# Fitting a minibinder to a methionine-rich patch on a thioesterase domain

The surface this binder covered was largely hydrophobic. Several methionines lay beside a phenylalanine and a tryptophan, with polar side chains and loop backbone around the rim. The patch belonged to a thioesterase domain-containing protein from Bernardetia, and a 69-residue minibinder met it mainly with its third and fourth helices. All structures and outcomes here came from a prediction model, not from measurement, and real binding may differ.

Target sequence: MNPILAMMKSQEGKKMGAMNPPLSAWLDGRLISASEGELEMEYQVREEMTNPVAILHGGVHAAIMDDLIGMSCFSLALPQVYLSINLTVDFLGQAKVGDKIIAKTILVRKGKTIINFSAEIHHAETGKLISRATSNLVNSGMQSAWAKEEE

Starting binder: SKERKRLEKIILKFIEENQPQEVVDAFEEGVKKGKVSLDLLYEISQAAEKKGDEEMAQLVLRYAYLLSQ

Here is the predicted structure of the unmutated complex.
């Protein structure tokens, strides 16, 4: 088990807000489970996340899945920096203020140049699929800061 | 490296002595000097977990995430 994944697993059951960049902190997810490239996170729909009819904003569906995909790539502890080049989102159902939702990621393919993830959001109580996404991350050629020790 | 192991000992000692500001200062110094490895991040995280310092454990993970960018 790589050190990143080990640290993430120690946080299972806990809110991840202090650990994340400001957007991730604003989403305020609770880590349910972590494995290499595959995370499950619970969120609560808040009023500021919704449109005027109190339905979860499409942009927030996208932010949740994009953020979780980035954390999933982080869980791989790769020596190079990978950057998102796309995010394709299908909006399939609705969530309202007070609802709990579960986002999960799947590592579809880990290549040397491209890593492909998918993500889904389900309503926590009903299990209904409310959105899904796919994304490609590209090896930027830049080394992560922790890989530079041996240089 | 010898410098990374020395930094680890200093930080772990500050954690054991409950000196949180000194931990933050030493950690930030290590980041500036490029003396931070995954092994160091993990050891600091484990020491924080053992003492029940959840805030420090999360801070270490945050730095690891920033370093991966």
């Amino acid at each position: 088990m790589n050190p990143i994944l080990a640290m993430m697993k120690s946080q299972e059951g806990k809110k991840m807000g202090a650990m994340n960049p400001p957007l991730s902190a604003w989403l305020d997810g609770r880590l349910i489970s972590a494995s290499e490239g595959e995370l499950e996170m619970e969120y609560q729909v808040r009023e500021e996340m919704t449109n005027p009819v109190a339905i979860l904003h499409g942009g927030v569906h996208a932010a949740i899945m994009d953020d979780l995909i980035g954390m999933s790539c982080f869980s791989l502890a790769l020596p190079q920096v990978y950057l998102s080049i796309n995010l394709t989102v299908d909006f399939l159902g609705q969530a309202k203020v007070g609802d709990k939702i579960i986002a999960k990621t799947i590592l579809v393919r880990k290549g040397k140049t491209i890593i492909n993830f998918s993500a889904e959001i389900h309503h926590a109580e009903t299990g209904k699929l409310i959105s899904r996404a796919t994304s490609n991350l590209v090896n930027s050629g830049m080394q992560s800061a922790w890989a530079k020790e041996e240089e | 490296s010898k410098e990374r192991k020395r930094l680890e000992k200093i930080i772990l000692k500050f954690i054991e002595e409950n000196q949180p500001q000194e931990v933050v200062d030493a950690f930030e110094e290590g980041v500036k000097k490029g003396k931070v490895s995954l092994d160091l991040l993990y050891e600091i995280s484990q020491a924080a977990e053992k003492k029940g310092d959840e805030e420090m454990a999360q801070l270490v993970l945050r730095y690891a995430y920033l370093l991966s960018q």

Each candidate was made by editing the running best, initially the starting binder, and was compared with it. Edits were carried forward only when they brought an improvement.

## The ends of helices 3 and 4

The first candidate changed Ser68 to His at the tip of helix 4, where the serine rested against the target's Phe74 and Trp146. It was expected to be a much weaker binder. The model could not place it reliably, perhaps because a histidine ring needed more room than the two aromatic side chains allowed.

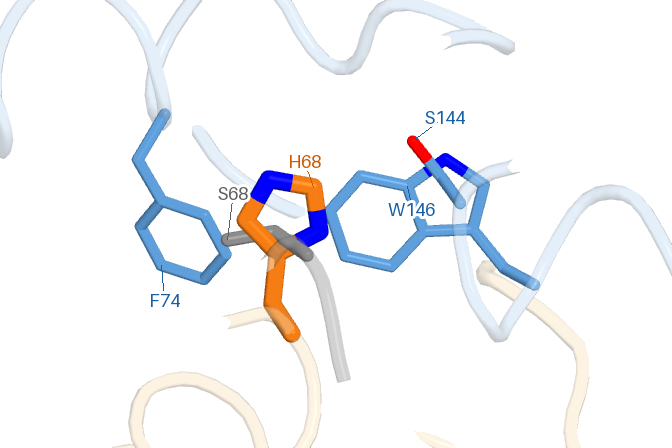
Ser68 to His, with the old side chain in gray, the new one in orange, and the target's Phe74, Ser144 and Trp146 in blue. The close-ups each come from a single predicted structure, whose polar contacts are dashed; the description keeps to bonds found in a majority of the models.

Near the start of helix 3, Asp39 to Phe replaced a residue that had no consistent contact with the target. By the model, binding became far less likely. No dependable complex emerged, and the original contacts did not explain why.

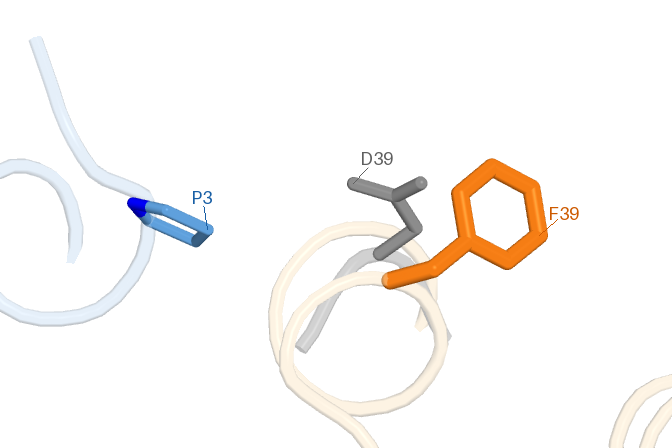
Asp39 to Phe, shown with the target's Pro3.

Farther along that helix, Glu49 to Leu altered a side chain that hydrogen-bonded to the target's Gln11. The expected result was a weaker binder, with an uncertain position on the target. Leucine's side chain cannot form hydrogen bonds, which probably made it a poor match for this polar rim.

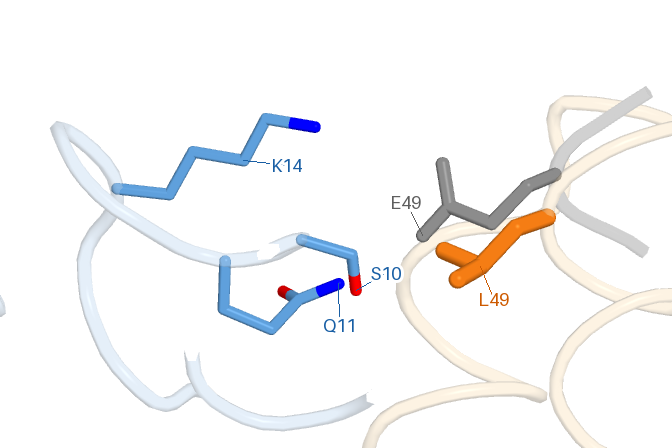
Glu49 to Leu beside the target's Ser10, Gln11 and Lys14.

## The lysine on the rim and the central methionines

One candidate paired Glu54 to Asn with Leu61 to Tyr, both in helix 4. Glu54 had formed a salt bridge with the target's Lys14, while Leu61 sat among the target's Met7, Met8, Met19 and Phe74. The pair was less likely to bind, according to the model, which found no convincing placement. A larger, hydroxyl-bearing ring may have crowded the hydrophobic center, though neither edit was tested alone.

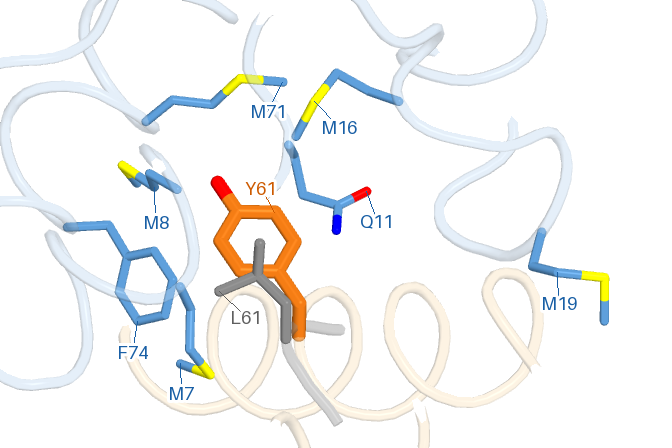
Leu61 to Tyr among target residues including Met7, Met8, Met19 and Phe74.

Another combined Glu54 to Leu, at the same salt bridge, with Val60 to Ser, where the valine only grazed the target's Met7. This was expected to be a weaker binder, and its docking was unresolved. Serine might have loosened the binder's own packing, but the leucine could also have been responsible.

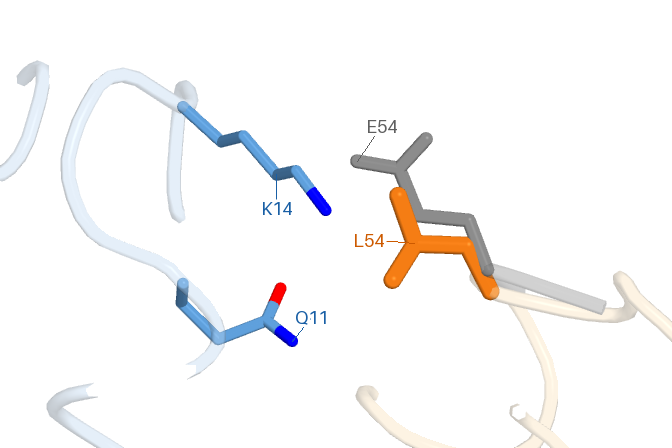
Glu54 to Leu near the target's Gln11 and Lys14.

Glu54 to Val then changed the partner of the target's Lys14 on its own. The candidate was expected to be a stronger binder and became the running best. Valine gave up the salt bridge but still lay against that lysine, and the binder's Gln58 gained packing against the target's Gln11. A lysine has a long hydrocarbon stem, so nonpolar contact may have served here in place of charge pairing.

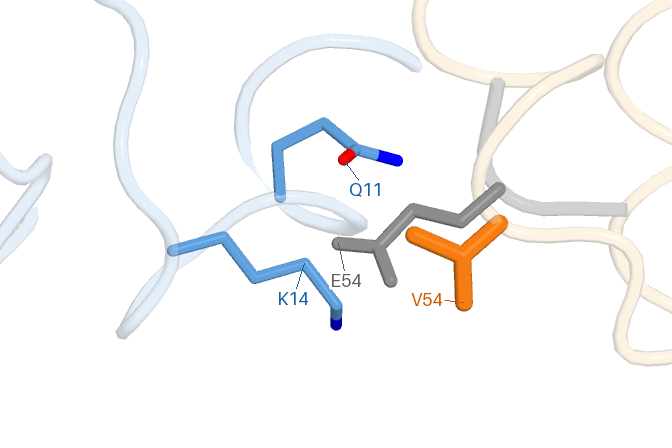
Glu54 to Val, with the target's Gln11 and Lys14.

With Val54 in place, Leu61 to Lys altered the residue nestled among the target's Met7, Met8, Met19 and Phe74. The model made this candidate far less likely to bind and could not settle on a complex. Burying a charge among hydrophobic side chains is costly, which was the likely problem.

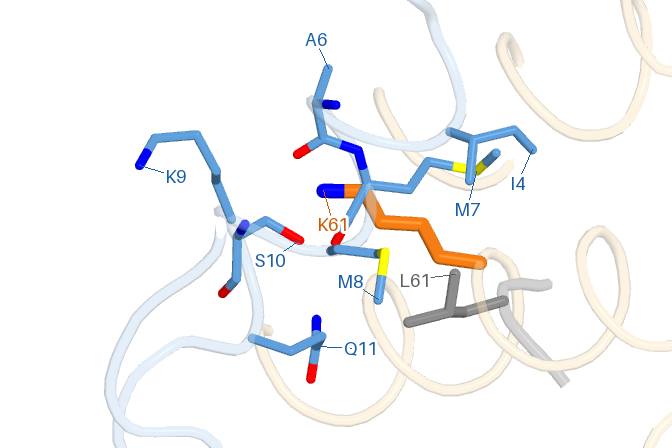
Leu61 to Lys, laid onto the earlier design's pose, with target residues including Ile4, Met7, Met8 and Gln11.

## Around the target's Phe74 and Met19

Ser68 to Gln returned to the serine that touched the target's Phe74 and Trp146. A much weaker binder was expected, and no trustworthy arrangement was found. Flexible glutamine had now fared like histidine with its rigid ring, suggesting that their shared drawback was size.

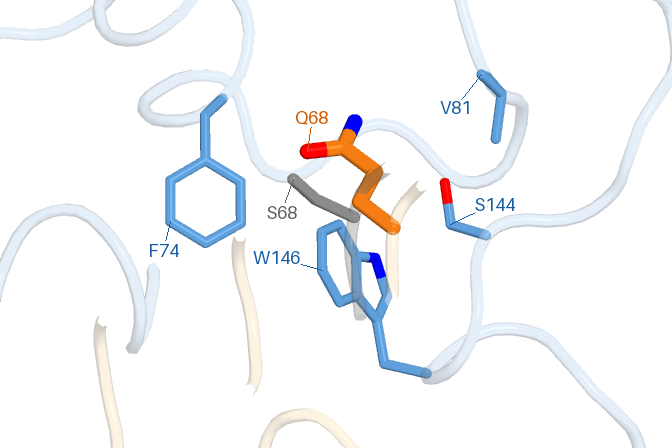
Ser68 to Gln amid the target's Phe74, Val81, Ser144 and Trp146.

In the middle of helix 4, Arg62 to Leu replaced a side chain that leaned on the target's Met19. Binding was far less likely in the model, which left the binder's placement in doubt. Leucine ordinarily suits a methionine neighbor, so that contact offered no explanation. Arginine's reach or its polar end may have mattered.

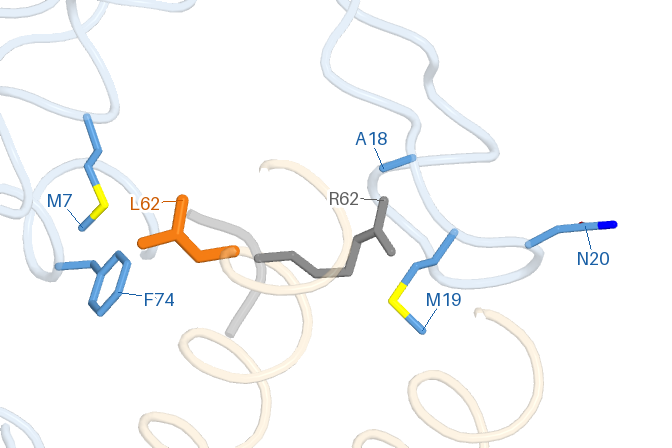
Arg62 to Leu, with target residues including Ala18, Met19 and Asn20.

One turn along, Tyr65 to Trp enlarged a ring that touched the target's Met19, Pro21, Met71 and Phe74. The candidate was about as likely to bind as the running best, by the model, so tyrosine stayed. Tryptophan traded the target's Pro21 for Gly70 and kept the other partners, while the binder's Tyr42 picked up the target's Met7. Either ring apparently covered this surface adequately.

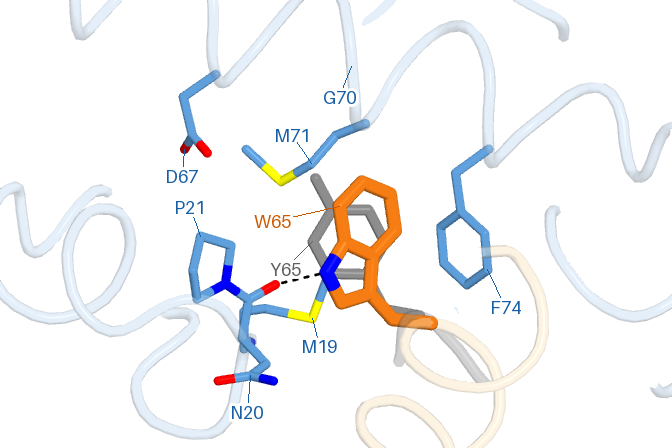
Tyr65 to Trp against target residues including Met19, Pro21, Gly70, Met71 and Phe74.

## The margins of the interface

Glu49 to Gln removed the charge from a side chain that, in the running best, both touched and hydrogen-bonded to the target's Ser10. This candidate was expected to bind more weakly. Glutamine kept the hydrogen bond but lost the packing. Taken with the earlier leucine, this hinted that the carboxylate offered something beyond a hydrogen bond alone.

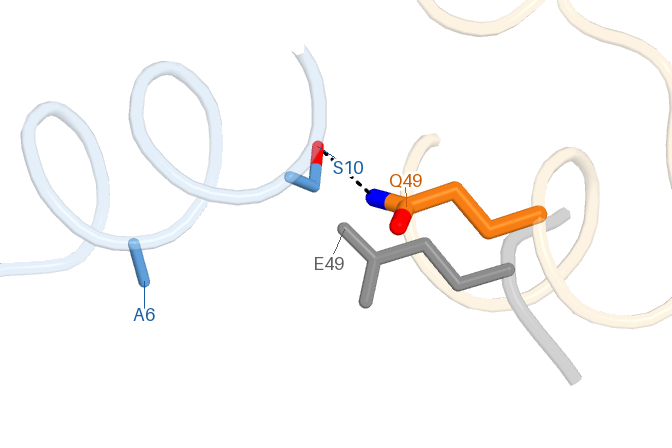
Glu49 to Gln near the target's Ala6 and Ser10.

At the opposite margin came Leu67 to Trp. The leucine lay against the target's Ala145 and Trp146, with a hydrogen bond joining its backbone to that of Ala145. The model judged binding less likely. Tryptophan lost that bond and merely brushed the alanine. The binder's Leu41 and Leu59 gained contacts, but its Glu49, Leu61 and Ala64 lost some, suggesting that the bulky ring had shifted the wider fit.

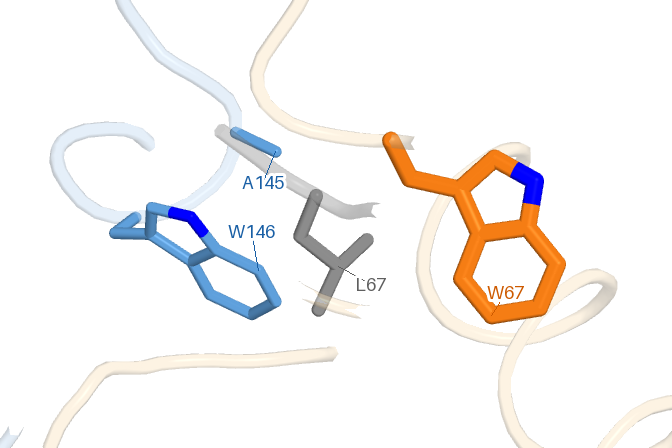
Leu67 to Trp beside the target's Ala145 and Trp146.

Leu59 to Ala shortened a helix 4 residue with no lasting target contact. The candidate was expected to be a much stronger binder, and Ala59 joined Val54 in the running best.

The alanine made no steady contact either. Elsewhere, the binder's Lys35 reached the target's Ala145, and its Glu49 exchanged a hydrogen bond to the target's Ser10 for a salt bridge to the target's Lys14. The binder's Tyr65 lost touch with the target's Pro21. A smaller side chain may have let the helices settle differently, but these shifts did not clearly account for so large a gain.

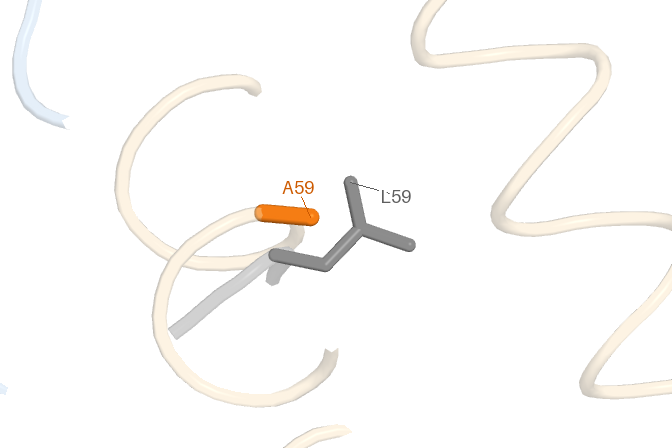
Leu59 to Ala, with no target residue close enough to be drawn.

## The aromatic side of the patch

Tyr65 to Leu removed a ring that by then rested on the target's Met19 and Phe74. Expected binding was essentially unchanged, and the edit was not kept. Leucine touched the target's Pro21 and Phe74. Since tryptophan had also matched tyrosine, this position seemed to need hydrophobic bulk more than a particular shape.

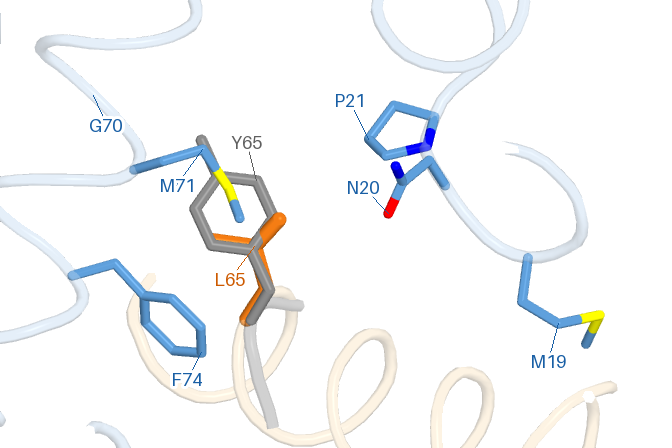
Tyr65 to Leu, with target residues including Met19, Pro21 and Phe74.

Leu38 to Met and Ala64 to Glu came together. In helix 3, Leu38 had fitted against the target's Pro3, Ile4 and Trp146, while Ala64 in helix 4 faced the target's Phe74. By the model, this candidate was far less likely to bind, and it had no well-defined position. A carboxylate pressed against phenylalanine was a plausible cause, although its effect could not be separated from the methionine's.

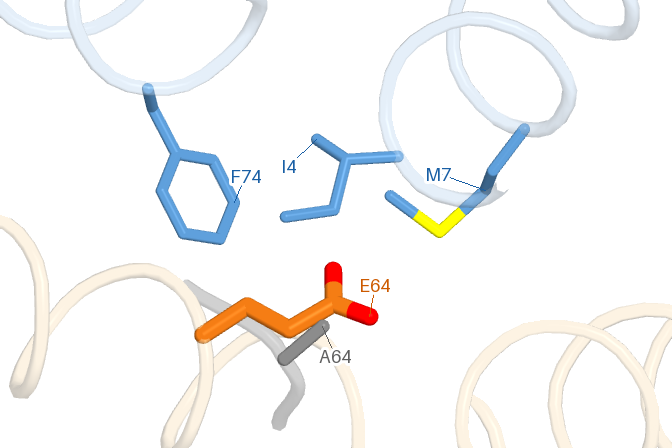
Ala64 to Glu near the target's Ile4, Met7 and Phe74.

## The target's first helix and the loop beyond it

Gly34 to Phe was paired with Arg62 to Ser. The glycine, in a binder loop, skimmed the target's Ala145. The arginine now lay along the target's Ala18, Met19 and Asn20, hydrogen-bonding to Asn20 and the backbone of Ala18. Together the edits were expected to give a much weaker binder.

Phe34 found no stable partner on the target. Ser62 still touched the target's Met19 and Asn20 and bonded to the latter's backbone, but lost Ala18. Elsewhere the binder's Lys35 lost its contact, while its Tyr65 gained packing and its Arg4 formed a salt bridge with the target's Glu149. Reduced coverage of the target loop, or the loss of a flexible glycine, might have outweighed those additions.

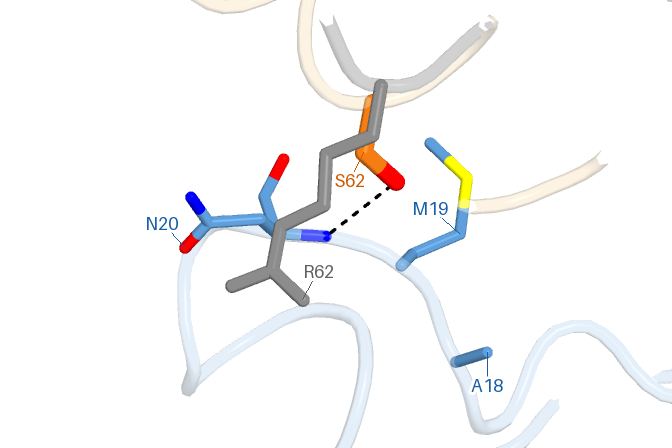
Arg62 to Ser along the target's Ala18, Met19 and Asn20.

Ser45 to Phe was paired with Arg62 to Tyr. The serine, in helix 3, touched only the target's Met7, and the arginine held the target loop from Ala18 to Asn20. The model made this candidate more likely to bind, and both edits were kept.

Phe45 spread across the target's Met7, Ser10 and Gln11, while Tyr62 covered the target's Met19, Asn20 and Pro21. The binder's Tyr65 regained that proline, and its Lys35 left the target's Ala145. The binder's Glu49 bonded to the target's Ser10 again, giving up its links to Gln11 and Lys14. Broader packing by the rings probably made up for the lost polar bonds, but neither edit could be credited alone.

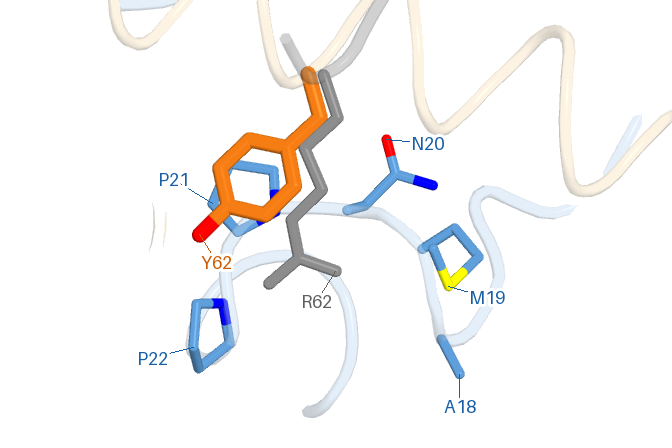
Arg62 to Tyr along the target loop from Ala18 to Pro22.

## What this surface asked of a binder

The best design overall carried Ser45 to Phe, Glu54 to Val, Leu59 to Ala and Arg62 to Tyr. It was expected to be a much stronger binder than the starting design, and its interface was predicted with confidence.

Final binder: SKERKRLEKIILKFIEENQPQEVVDAFEEGVKKGKVSLDLLYEIFQAAEKKGDVEMAQAVLYYAYLLSQ

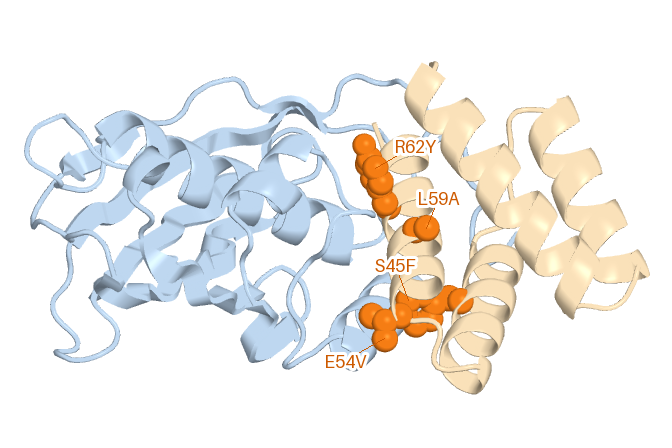
The whole final complex, with the target in pale blue, the binder in pale orange, and side chains that differ from the start as orange spheres.

The predictions favored a hydrophobic center, with the binder's Leu61 against the target's Met7, Met8 and Phe74, and its Leu38 against the target's Pro3, Ile4 and Trp146. Around the target's Phe74, they favored keeping the binder's Ala64 and Ser68 small, while position 65 accepted tyrosine, tryptophan or leucine. Aromatic rings at binder positions 45 and 62, tested as a pair, extended the covered surface.

At the rim, the model preferred glutamate at binder position 49, valine at 54 and alanine at 59, which in the final complex touched the target's Met19. The binder's Gln58 supplied hydrogen bonds to the target's Gln11, Asn20 and nearby backbone, while its Val36 and Leu67 made backbone bonds to the target loop around Ala145.

The predictions argued against charge in the hydrophobic center, extra bulk at binder positions 67 and 68, leucine at 62, and phenylalanine in place of the binder's Asp39. They favored nonpolar side chains sized to their sites, with the hydrogen-bonding residues around them preserved.